The target is the bacterial preprotein translocase subunit SecB.

Target sequence: MKNAKLQKAIDTLQIQDVYLRDCLSRCVGDFDPKYCDDYSQLTVQYLHVVKQSVVMEREGDGRLLRVFVDTGARWVDLTESDEECSVRAMIEASFVAEYRVTGELDQTCIDEFSLKNASYHIWPYWRELLTNQCTRMHLPRLMLPAVQLAHNRHENLSEPMDVDQSVI

Starting binder sequence: NDDDDDSFENVPLPDVDGFSPQLWFDEKLKKYILKVREFSVELSKNVTYEEIMKAAKKLAEKVKANQ

The two are predicted to dock like this:
């Protein structure tokens, strides 16, 4: 079944910008990536969250949808029992994706697009930032997973009940 | 198992009681770690949005109680 809410948003929203709002790259304590011989005890954890979307009214220029997405990667020592003491390095970034709204959209269409498509648009920027920061910090290069659009959790804001049809 | 790539799905995660939750995913363990300030909890990869928000609220209450 084609997602009509998402398609309506795709037809109505035109990407205008993707930009970095905040960035944090840090080695924790005395961890030294350049001279670390063995990453086998470290695992990588990823952050990817849509925090909010806001429609901004602009005088003489129509409406702008702004979607705020947090991304990150961190190296964690699983042999350490205290989570705060287990993080060895982190790279976090907050992005904004901006879209001109060219027609009528209700909030449910906006939410569907924000959860499913905005991340697709920010992903190349996150991938470049992450690769660049890993190189500069002598951290191992990370291969990001593909953004999965077809399997995002379906959510109906007007009817937040479980769908009884077959799921993919 | 049609959710193999869902480990990186977008999750709406608004602020709770003025705190900003973070939801990390561990690729090795295939589990989420939900963090609010200094408190965290592990969640299964099959966790629902309602369970995430309920857990975030509990962690926010711990932060407030520790102030």
């Amino acid at each position: 079944m084609k997602n009509a809410k998402l398609q309506k948003a795709i037809d109505t929203l035109q990407i205008q910008d993707v930009y970095l709002r905040d960035c944090l790259s840090r080695c924790v304590g005395d961890f030294d990536p350049k001279y670390c011989d063995d990453y086998s005890q470290l695992t990588v954890q990823y952050l990817h969250v849509v925090k909010q979307s806001v429609v901004m009214e602009r005088e003489g220029d129509g409406r702008l949808l702004r979607v705020f997405v947090d991304t990150g990667a961190r190296w964690v020592d699983l042999t350490e029992s205290d989570e705060e003491c287990s993080v060895r390095a982190m790279i976090e970034a907050s992005f904004v994706a901006e879209y001109r709204v060219t027609g009528e959209l209700d909030q449910t269409c906006i939410d569907e697009f924000s959860l499913k498509n905005a991340s697709y648009h920010i992903w190349p920027y996150w991938r470049e930032l992450l690769t660049n920061q890993c190189t500069r910090m002598h951290l191992p290069r990370l291969m990001l997973p593909a953004v999965q659009l077809a399997h995002n959790r379906h959510e109906n804001l007007s009817e937040p009940m479980d769908v009884d049809q077959s799921v993919i | 198992n049609d959710d193999d790539d869902d480990s990186f799905e977008n999750v709406p995660l608004p602020d709770v009681d003025g705190f900003s939750p973070q939801l990390w995913f561990d690729e090795k363990l295939k589990k989420y770690i939900l963090k609010v300030r200094e408190f965290s909890v592990e969640l299964s990869k099959n966790v629902t949005y309602e369970e995430i928000m309920k857990a975030a609220k509990k962690l926010a209450e711990k932060v407030k109680a520790n102030q």

All structures and binding effects described here are computed predictions, and none should be taken as an experimental result.

The first variant swaps the binder's phenylalanine 25 to methionine, aspartate 26 to isoleucine and glutamate 27 to aspartate, which is likely detrimental to binding relative to the baseline (the best design so far, here the starting binder). The swaps remove an aromatic ring and a charge from the first strand and shorten an acid in the loop beyond it. Neither design settles into a reliable position on SecB, so contacts cannot explain the drop, and the baseline stays.

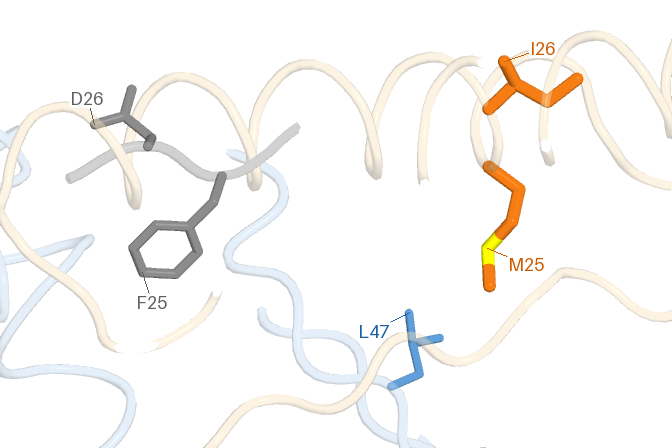
Aspartate 26 to isoleucine and phenylalanine 25 to methionine near target Leu47, with the old binder laid onto the new pose, old side chains in gray, new ones in orange and target residues in blue. Throughout, dashed lines are the polar contacts of just the one model drawn; the text goes by what most predictions agree on, which may be fewer bonds.

Next come aspartate 15 to glycine, lysine 28 to serine and glutamate 38 to alanine: predicted binding deteriorates versus the baseline. Each swap replaces a charged loop residue with a small neutral one, and glycine also loosens the backbone. The model still cannot place the binder with confidence, so the cause is unclear.

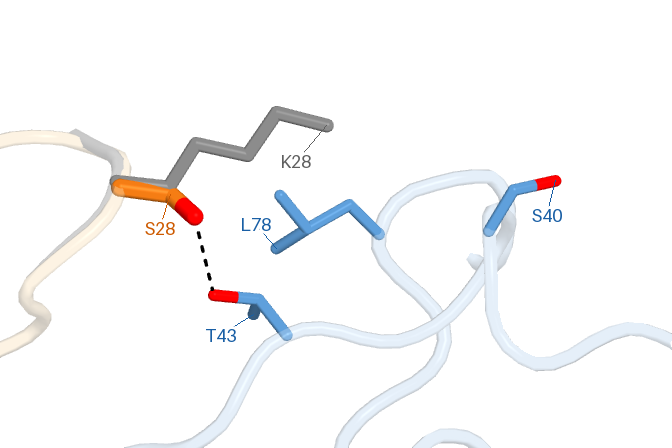
Lysine 28 to serine, shown with target Ser40, Thr43 and Leu78.

Computed scoring of phenylalanine 8 to leucine with leucine 13 to histidine places the variant about level with the baseline. Both sit in the long loop before the first strand, where one swap keeps a hydrophobic side chain and the other adds a polar ring. A tie between two uncertainly placed binders says little about either position, and the pair is set aside.

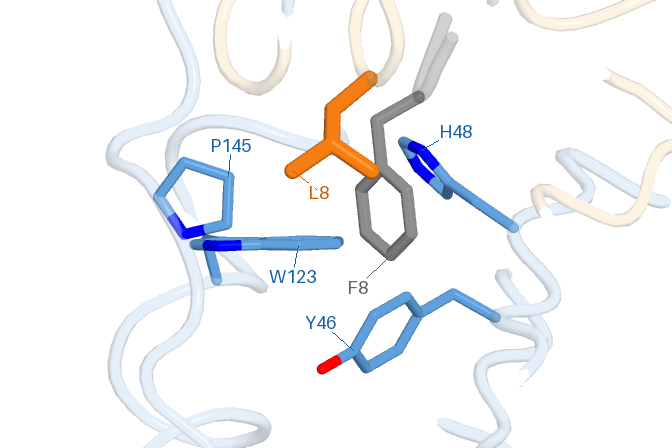
Phenylalanine 8 to leucine, shown with target Tyr46, His48, Trp123 and Pro145.

Introduced into the baseline, phenylalanine 8 to aspartate, asparagine 10 to phenylalanine and tyrosine 49 to glutamate produce a predicted loss in binding. In effect, an aromatic ring moves two places along the loop, while both the loop and the helix gain an acid. The binder is already rich in acids at its N-terminus, but there are no trustworthy contacts to show whether more charge is the problem.

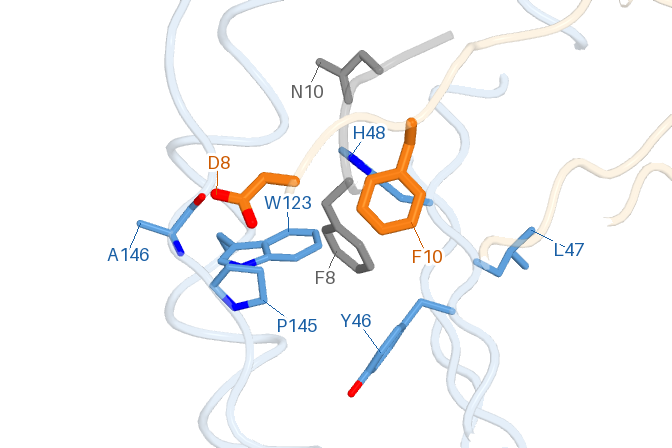
Asparagine 10 to phenylalanine and phenylalanine 8 to aspartate, with the old binder laid onto the new pose, near target Tyr46, His48 and Trp123.

With phenylalanine 8 to histidine and glutamine 22 to leucine, the variant's affinity is estimated to be lower than that of the baseline. The loop keeps a ring, though a more polar one, and the first strand loses an amide that can form hydrogen bonds. No dependable interface emerges to account for the result.

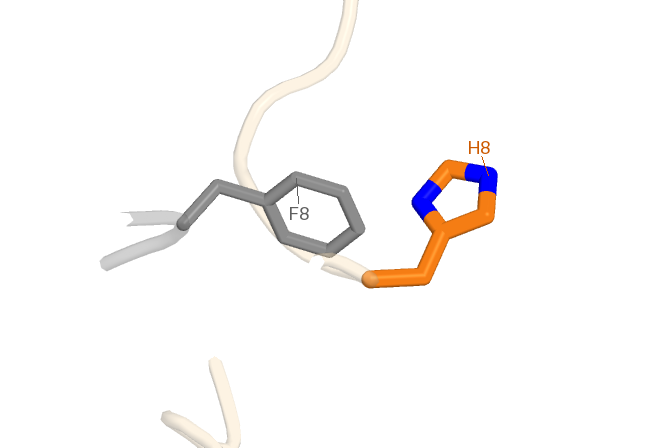
Phenylalanine 8 to histidine, with the old binder laid onto the new pose and no target residue near enough to draw.

Bearing valine 11 to leucine and lysine 28 to aspartate, the binder is expected to bind SecB less strongly. One loop swap lengthens a hydrophobic side chain and the other reverses a charge. The binder's position remains unresolved, and neither swap can be singled out.

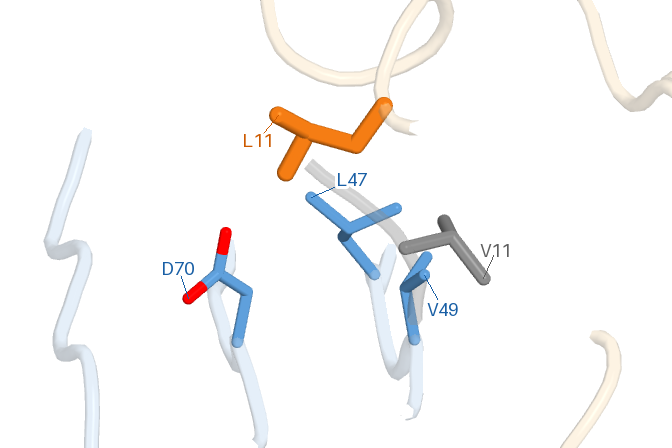
Valine 11 to leucine, with the old binder laid onto the new pose, near target Leu47, Val49 and Asp70.

Swapping aspartate 6 to glutamine, phenylalanine 8 to aspartate and phenylalanine 25 to tryptophan is likely to harm binding relative to the baseline. An acid shifts along the loop at the cost of a hydrophobic ring, and the first strand takes on a larger ring. Both variants containing Asp8 have fared worse, although each carries other swaps and neither has a credible pose.

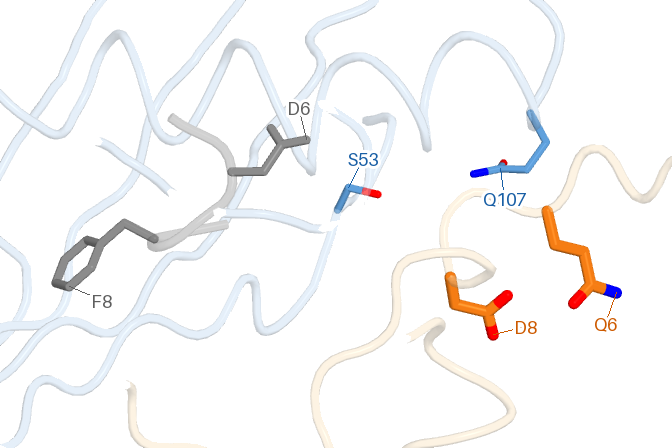
Phenylalanine 8 to aspartate and aspartate 6 to glutamine, with the old binder laid onto the new pose, near target Ser53 and Gln107.

The next variant takes aspartate 26 to glutamate, isoleucine 33 to leucine and glutamate 38 to glutamine: modelled binding falls below the baseline. These are conservative swaps, lengthening an acid on the first strand, moving a branch point on the second and neutralizing a loop charge. They leave the docking uncertain and the decline unexplained.

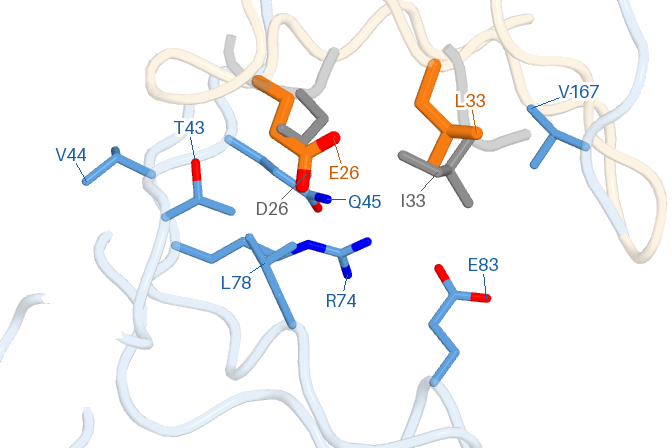
Aspartate 26 to glutamate and isoleucine 33 to leucine, shown with target Thr43, Gln45, Arg74 and Glu83.

The predictions place glutamate 9 to aspartate with leucine 23 to isoleucine below the baseline. The loop keeps its charge and the first strand keeps its hydrophobic character, so mostly length and shape change. Again there is no firm pose to interpret, and the starting binder remains the baseline.

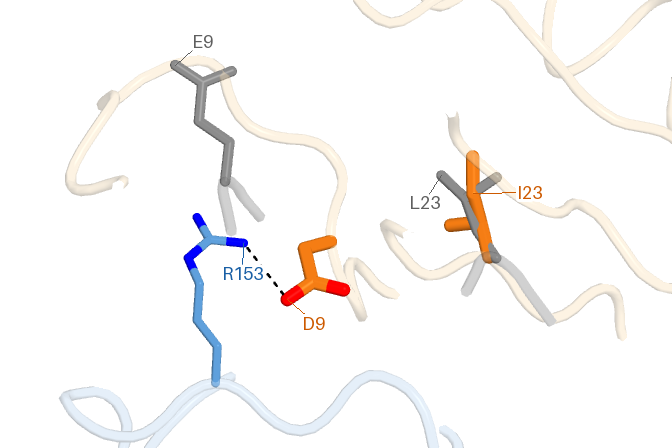
Glutamate 9 to aspartate and leucine 23 to isoleucine, with the old binder laid onto the new pose, near target Arg153.

Introduced together, asparagine 10 to valine and phenylalanine 25 to leucine produce a large predicted gain in binding, and this variant becomes the baseline. The binder now has a well-defined position. Its Val10 rests against target His48, and its Leu25 forms a backbone-to-backbone hydrogen bond with target Tyr46. Valine plausibly suits the face of a histidine ring better than asparagine, whose amide is costly to remove from water. The bond at position 25 uses no side-chain atoms, so any benefit from leucine may be indirect. The credit cannot be divided between the two swaps.

In this pose the binder follows the SecB strand that runs through Tyr46 and Val50. Binder Val11 and Leu13 hydrogen-bond to the backbone of target Val50, binder Asp15 forms a salt bridge with target Lys51, and binder Phe8 and Trp24 lay their rings against the target's surface.

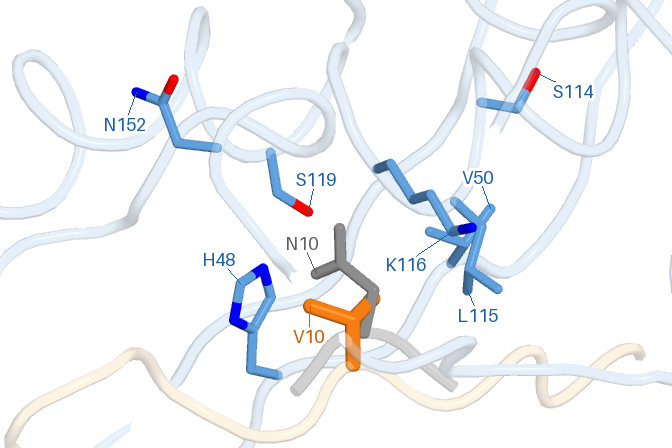
Asparagine 10 to valine, shown with target His48, Val50, Leu115 and Ser119.

For leucine 13 to isoleucine with tyrosine 49 to phenylalanine, estimated affinity is far lower than that of the new baseline. Binder Leu13 packs against target Val49 and makes backbone hydrogen bonds with Val50 and Lys51, whereas Ile13 only grazes this region. Binder Tyr49, on the helix, has no stable target contact, and Phe49 merely brushes target Arg153.

The pose shifts, costing the binder the Val11 bond to target Val50 and the Asp15 and Pro21 links to target Lys51. New packing by binder Val10, Pro12 and Pro14, against target Trp123, His48 and Leu115 respectively, does not appear to compensate. Isoleucine branches right beside the backbone and may disturb the pairing of the two chains, though the helix swap could also contribute.

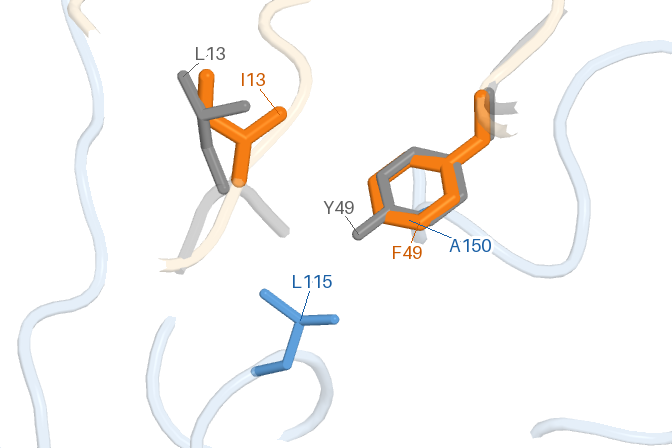
Leucine 13 to isoleucine and tyrosine 49 to phenylalanine, with the old binder laid onto the new pose, near target Leu115 and Ala150.

Bearing phenylalanine 8 to tryptophan and leucine 13 to serine, the binder is predicted to bind much less strongly and loses its defined pose. In the baseline, Phe8 nestles against target Tyr46, Trp123 and Pro145. Tryptophan may be too bulky for that patch, while serine offers little to replace the packing of Leu13 on target Val49. Either could be responsible.

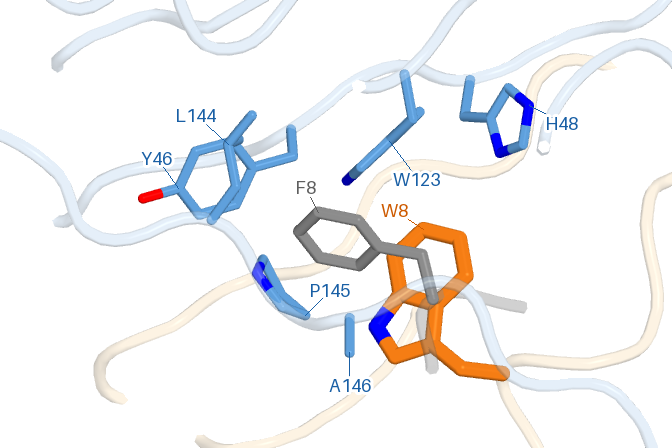
Phenylalanine 8 to tryptophan, shown with target Tyr46, His48, Trp123 and Pro145.

Aspartate 6 to serine with tryptophan 24 to methionine is likely to be strongly detrimental, and the model can no longer place the binder reliably. Binder Asp6 only skims target Gln148. By contrast, Trp24 on the first strand spreads across target Gln45, Tyr46, Leu47, Gly72, Ala73, Arg74 and Glu92. A thin, flexible methionine is unlikely to cover as much as the broad, flat indole ring, making this swap the more probable cause, although it is not tested alone.

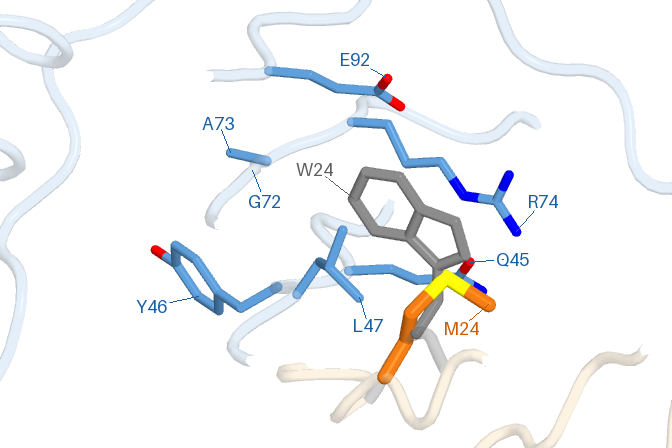
Tryptophan 24 to methionine, shown with target Gln45, Leu47, Gly72, Arg74 and Glu92.

Now take leucine 23 to glutamate and leucine 25 to histidine: computed binding deteriorates sharply versus the baseline. Binder Leu23 lightly touches the target from Tyr46 to Val49, and Glu23 keeps only faint contact with Tyr46 and Leu47. His25 retains the backbone bond to target Tyr46, but the pose moves and binder Val11 loses its bond to target Val50. Making the first strand more polar may unsettle its alignment, which would explain a loss so far from the swaps.

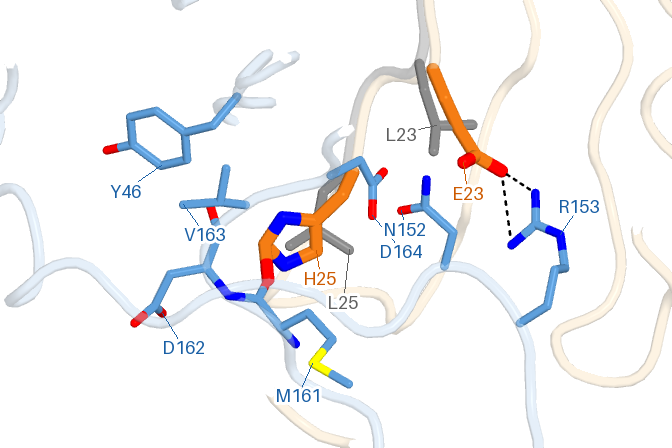
Leucine 25 to histidine and leucine 23 to glutamate, shown with target Tyr46, Asn152, Arg153 and Asp162.

Computed scoring puts aspartate 26 to serine with tyrosine 49 to methionine far below the baseline, with no dependable pose. Binder Asp26 both packs against and hydrogen-bonds to target Thr43 and Gln45, a polar stretch well suited to a carboxylate. Serine is shorter and uncharged and may not hold the same partners. Replacing Tyr49 removes no lasting target contact, but it could affect the binder's own fold.

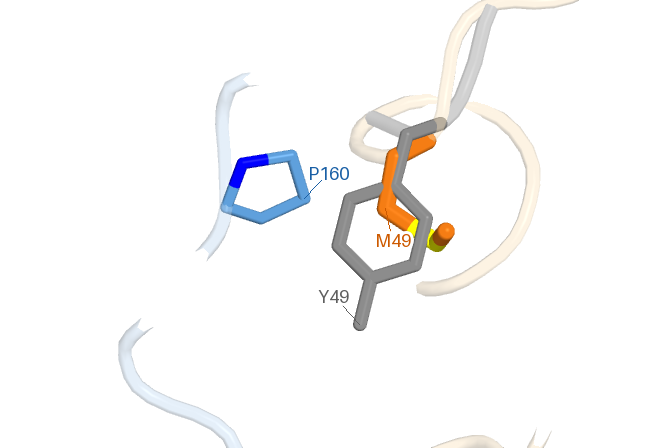
Tyrosine 49 to methionine, with the variant laid onto the earlier design's pose, near target Pro160.

Introduced into the baseline, glutamate 9 to isoleucine and isoleucine 33 to lysine produce a large predicted loss, and the pose becomes uncertain. Binder Glu9 has only a glancing contact with target His48, and Ile33, on the second strand, is similarly marginal near target Gln45, Arg74 and Glu83. Such light contacts do not explain so large a fall. A lysine close to Arg74 might be repelled, but that is conjecture.

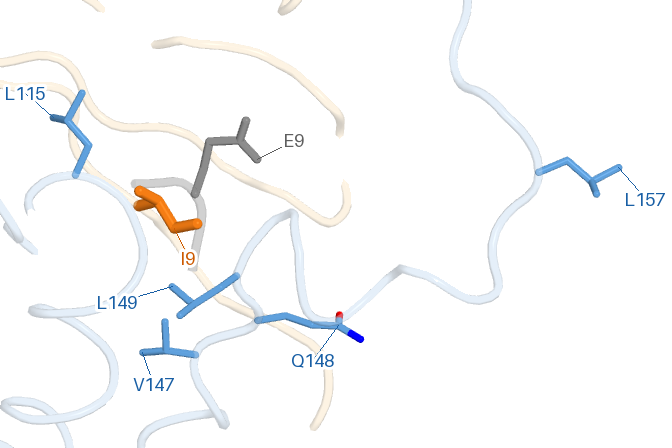
Glutamate 9 to isoleucine, shown with target Leu115, Val147, Gln148 and Leu149.

The variant with valine 11 to threonine, lysine 35 to tyrosine and serine 40 to alanine has an estimated affinity far below the baseline's, and no settled position. In the baseline, Val11 bonds to the backbone of target Val50, Lys35 on the second strand lies near the positive target Arg74, and Ser40 on the third strand rests against target Glu83. Removing a like charge might seem helpful, and threonine has the same backbone groups as valine. Any benefit is apparently outweighed, and the contacts do not reveal by which swap.

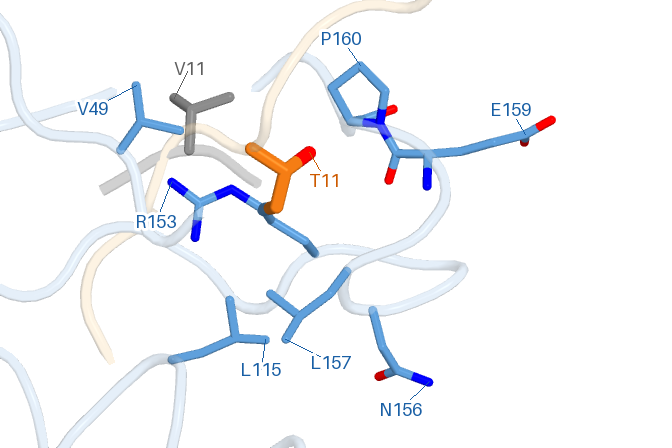
Valine 11 to threonine, shown with target Val49, Leu115, Arg153 and Leu157.

Bearing glutamine 22 to asparagine and tyrosine 49 to tryptophan, the binder is expected to bind far less strongly. Binder Gln22 lies against target Leu47 and hydrogen-bonds to target Glu92. Asn22 keeps the packing but loses the bond, probably because it is one carbon shorter. Trp49 finds a new contact with target Leu157, yet the pose shifts and the salt bridge from binder Asp15 to target Lys51 breaks. The baseline again stays as it is.

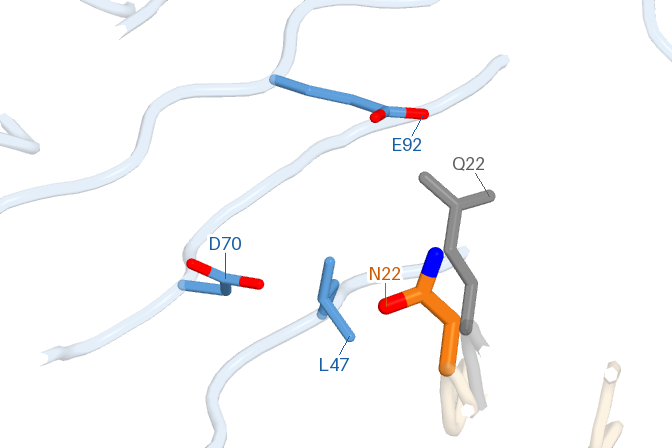
Glutamine 22 to asparagine, shown with target Leu47, Asp70 and Glu92.

Swapping phenylalanine 8 to leucine, glutamate 9 to asparagine and proline 12 to isoleucine is likely beneficial for binding, and this variant replaces the baseline. As the pose adjusts, binder Leu8 keeps the contacts with target Tyr46 and Trp123 and trades Pro145 for His48. Asn9, like Glu9, only brushes target His48. Where binder Pro12 packs against target Leu115 alone, Ile12 also reaches Val50 and Asp111.

Isoleucine may better fill the hydrophobic space between the target's strand and helix, but none of the three swaps is isolated. Leu8 also appears in the earlier tie, with a different companion swap and no reliable pose, so its own contribution remains open.

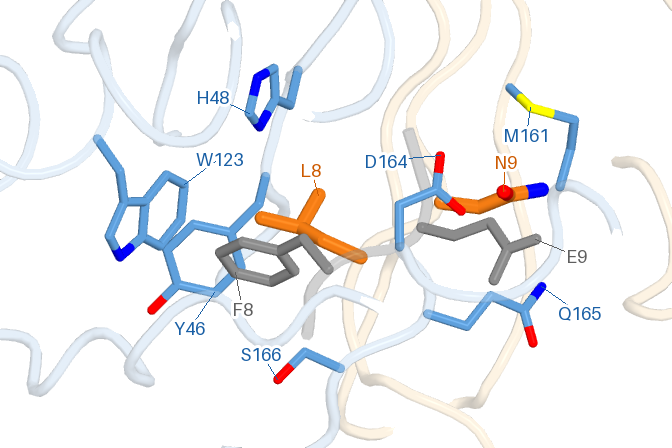
Phenylalanine 8 to leucine and glutamate 9 to asparagine, shown with target Tyr46, His48 and Trp123.

This design is the best overall, with a confidently modelled interface and far better predicted binding than the starting binder. It carries forward Leu8, Asn9, Val10, Ile12 and Leu25.

Final binder sequence: NDDDDDSLNVVILPDVDGFSPQLWLDEKLKKYILKVREFSVELSKNVTYEEIMKAAKKLAEKVKANQ

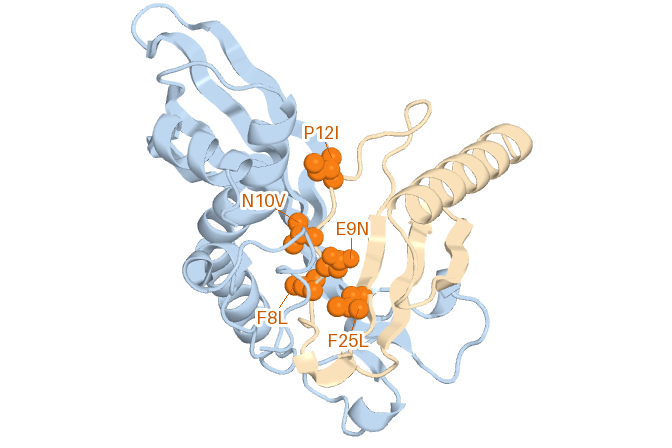
The whole final complex, with the target in pale blue, the binder in pale orange and side chains that differ from the start as orange spheres.

The predictions favor a binder that follows SecB's strand from Thr43 to Lys51, with backbone hydrogen bonds from binder positions 11 and 13 to target Val50 and from position 25 to target Tyr46. Along the loop they favor medium-sized hydrophobic side chains: Leu8 against target Tyr46, His48 and Trp123, Val10 against His48 and Leu115, Ile12 against Val50, Asp111 and Leu115, and Leu13 against Val49. Target Lys51 is met by an acid at binder position 15, with hydrogen bonds from Ser20 and the backbones of Leu13 and Pro21. On the binder's first strand, the preferred set is a glutamine at 22 long enough to reach target Glu92, a broad tryptophan at 24 and an aspartate at 26 for target Thr43 and Gln45. Just beyond it, binder Glu27 rests on target Tyr46.

Because the swaps always come in groups, the cautions are tentative. The predictions disfavor variants with tryptophan or aspartate at binder position 8, isoleucine or serine at 13, polar residues at 23 and 25 together, or smaller side chains at 22, 24 and 26. Above all, they favor keeping the backbone pairing and the salt bridge to target Lys51, since extra packing elsewhere does not rescue the variants that lose them.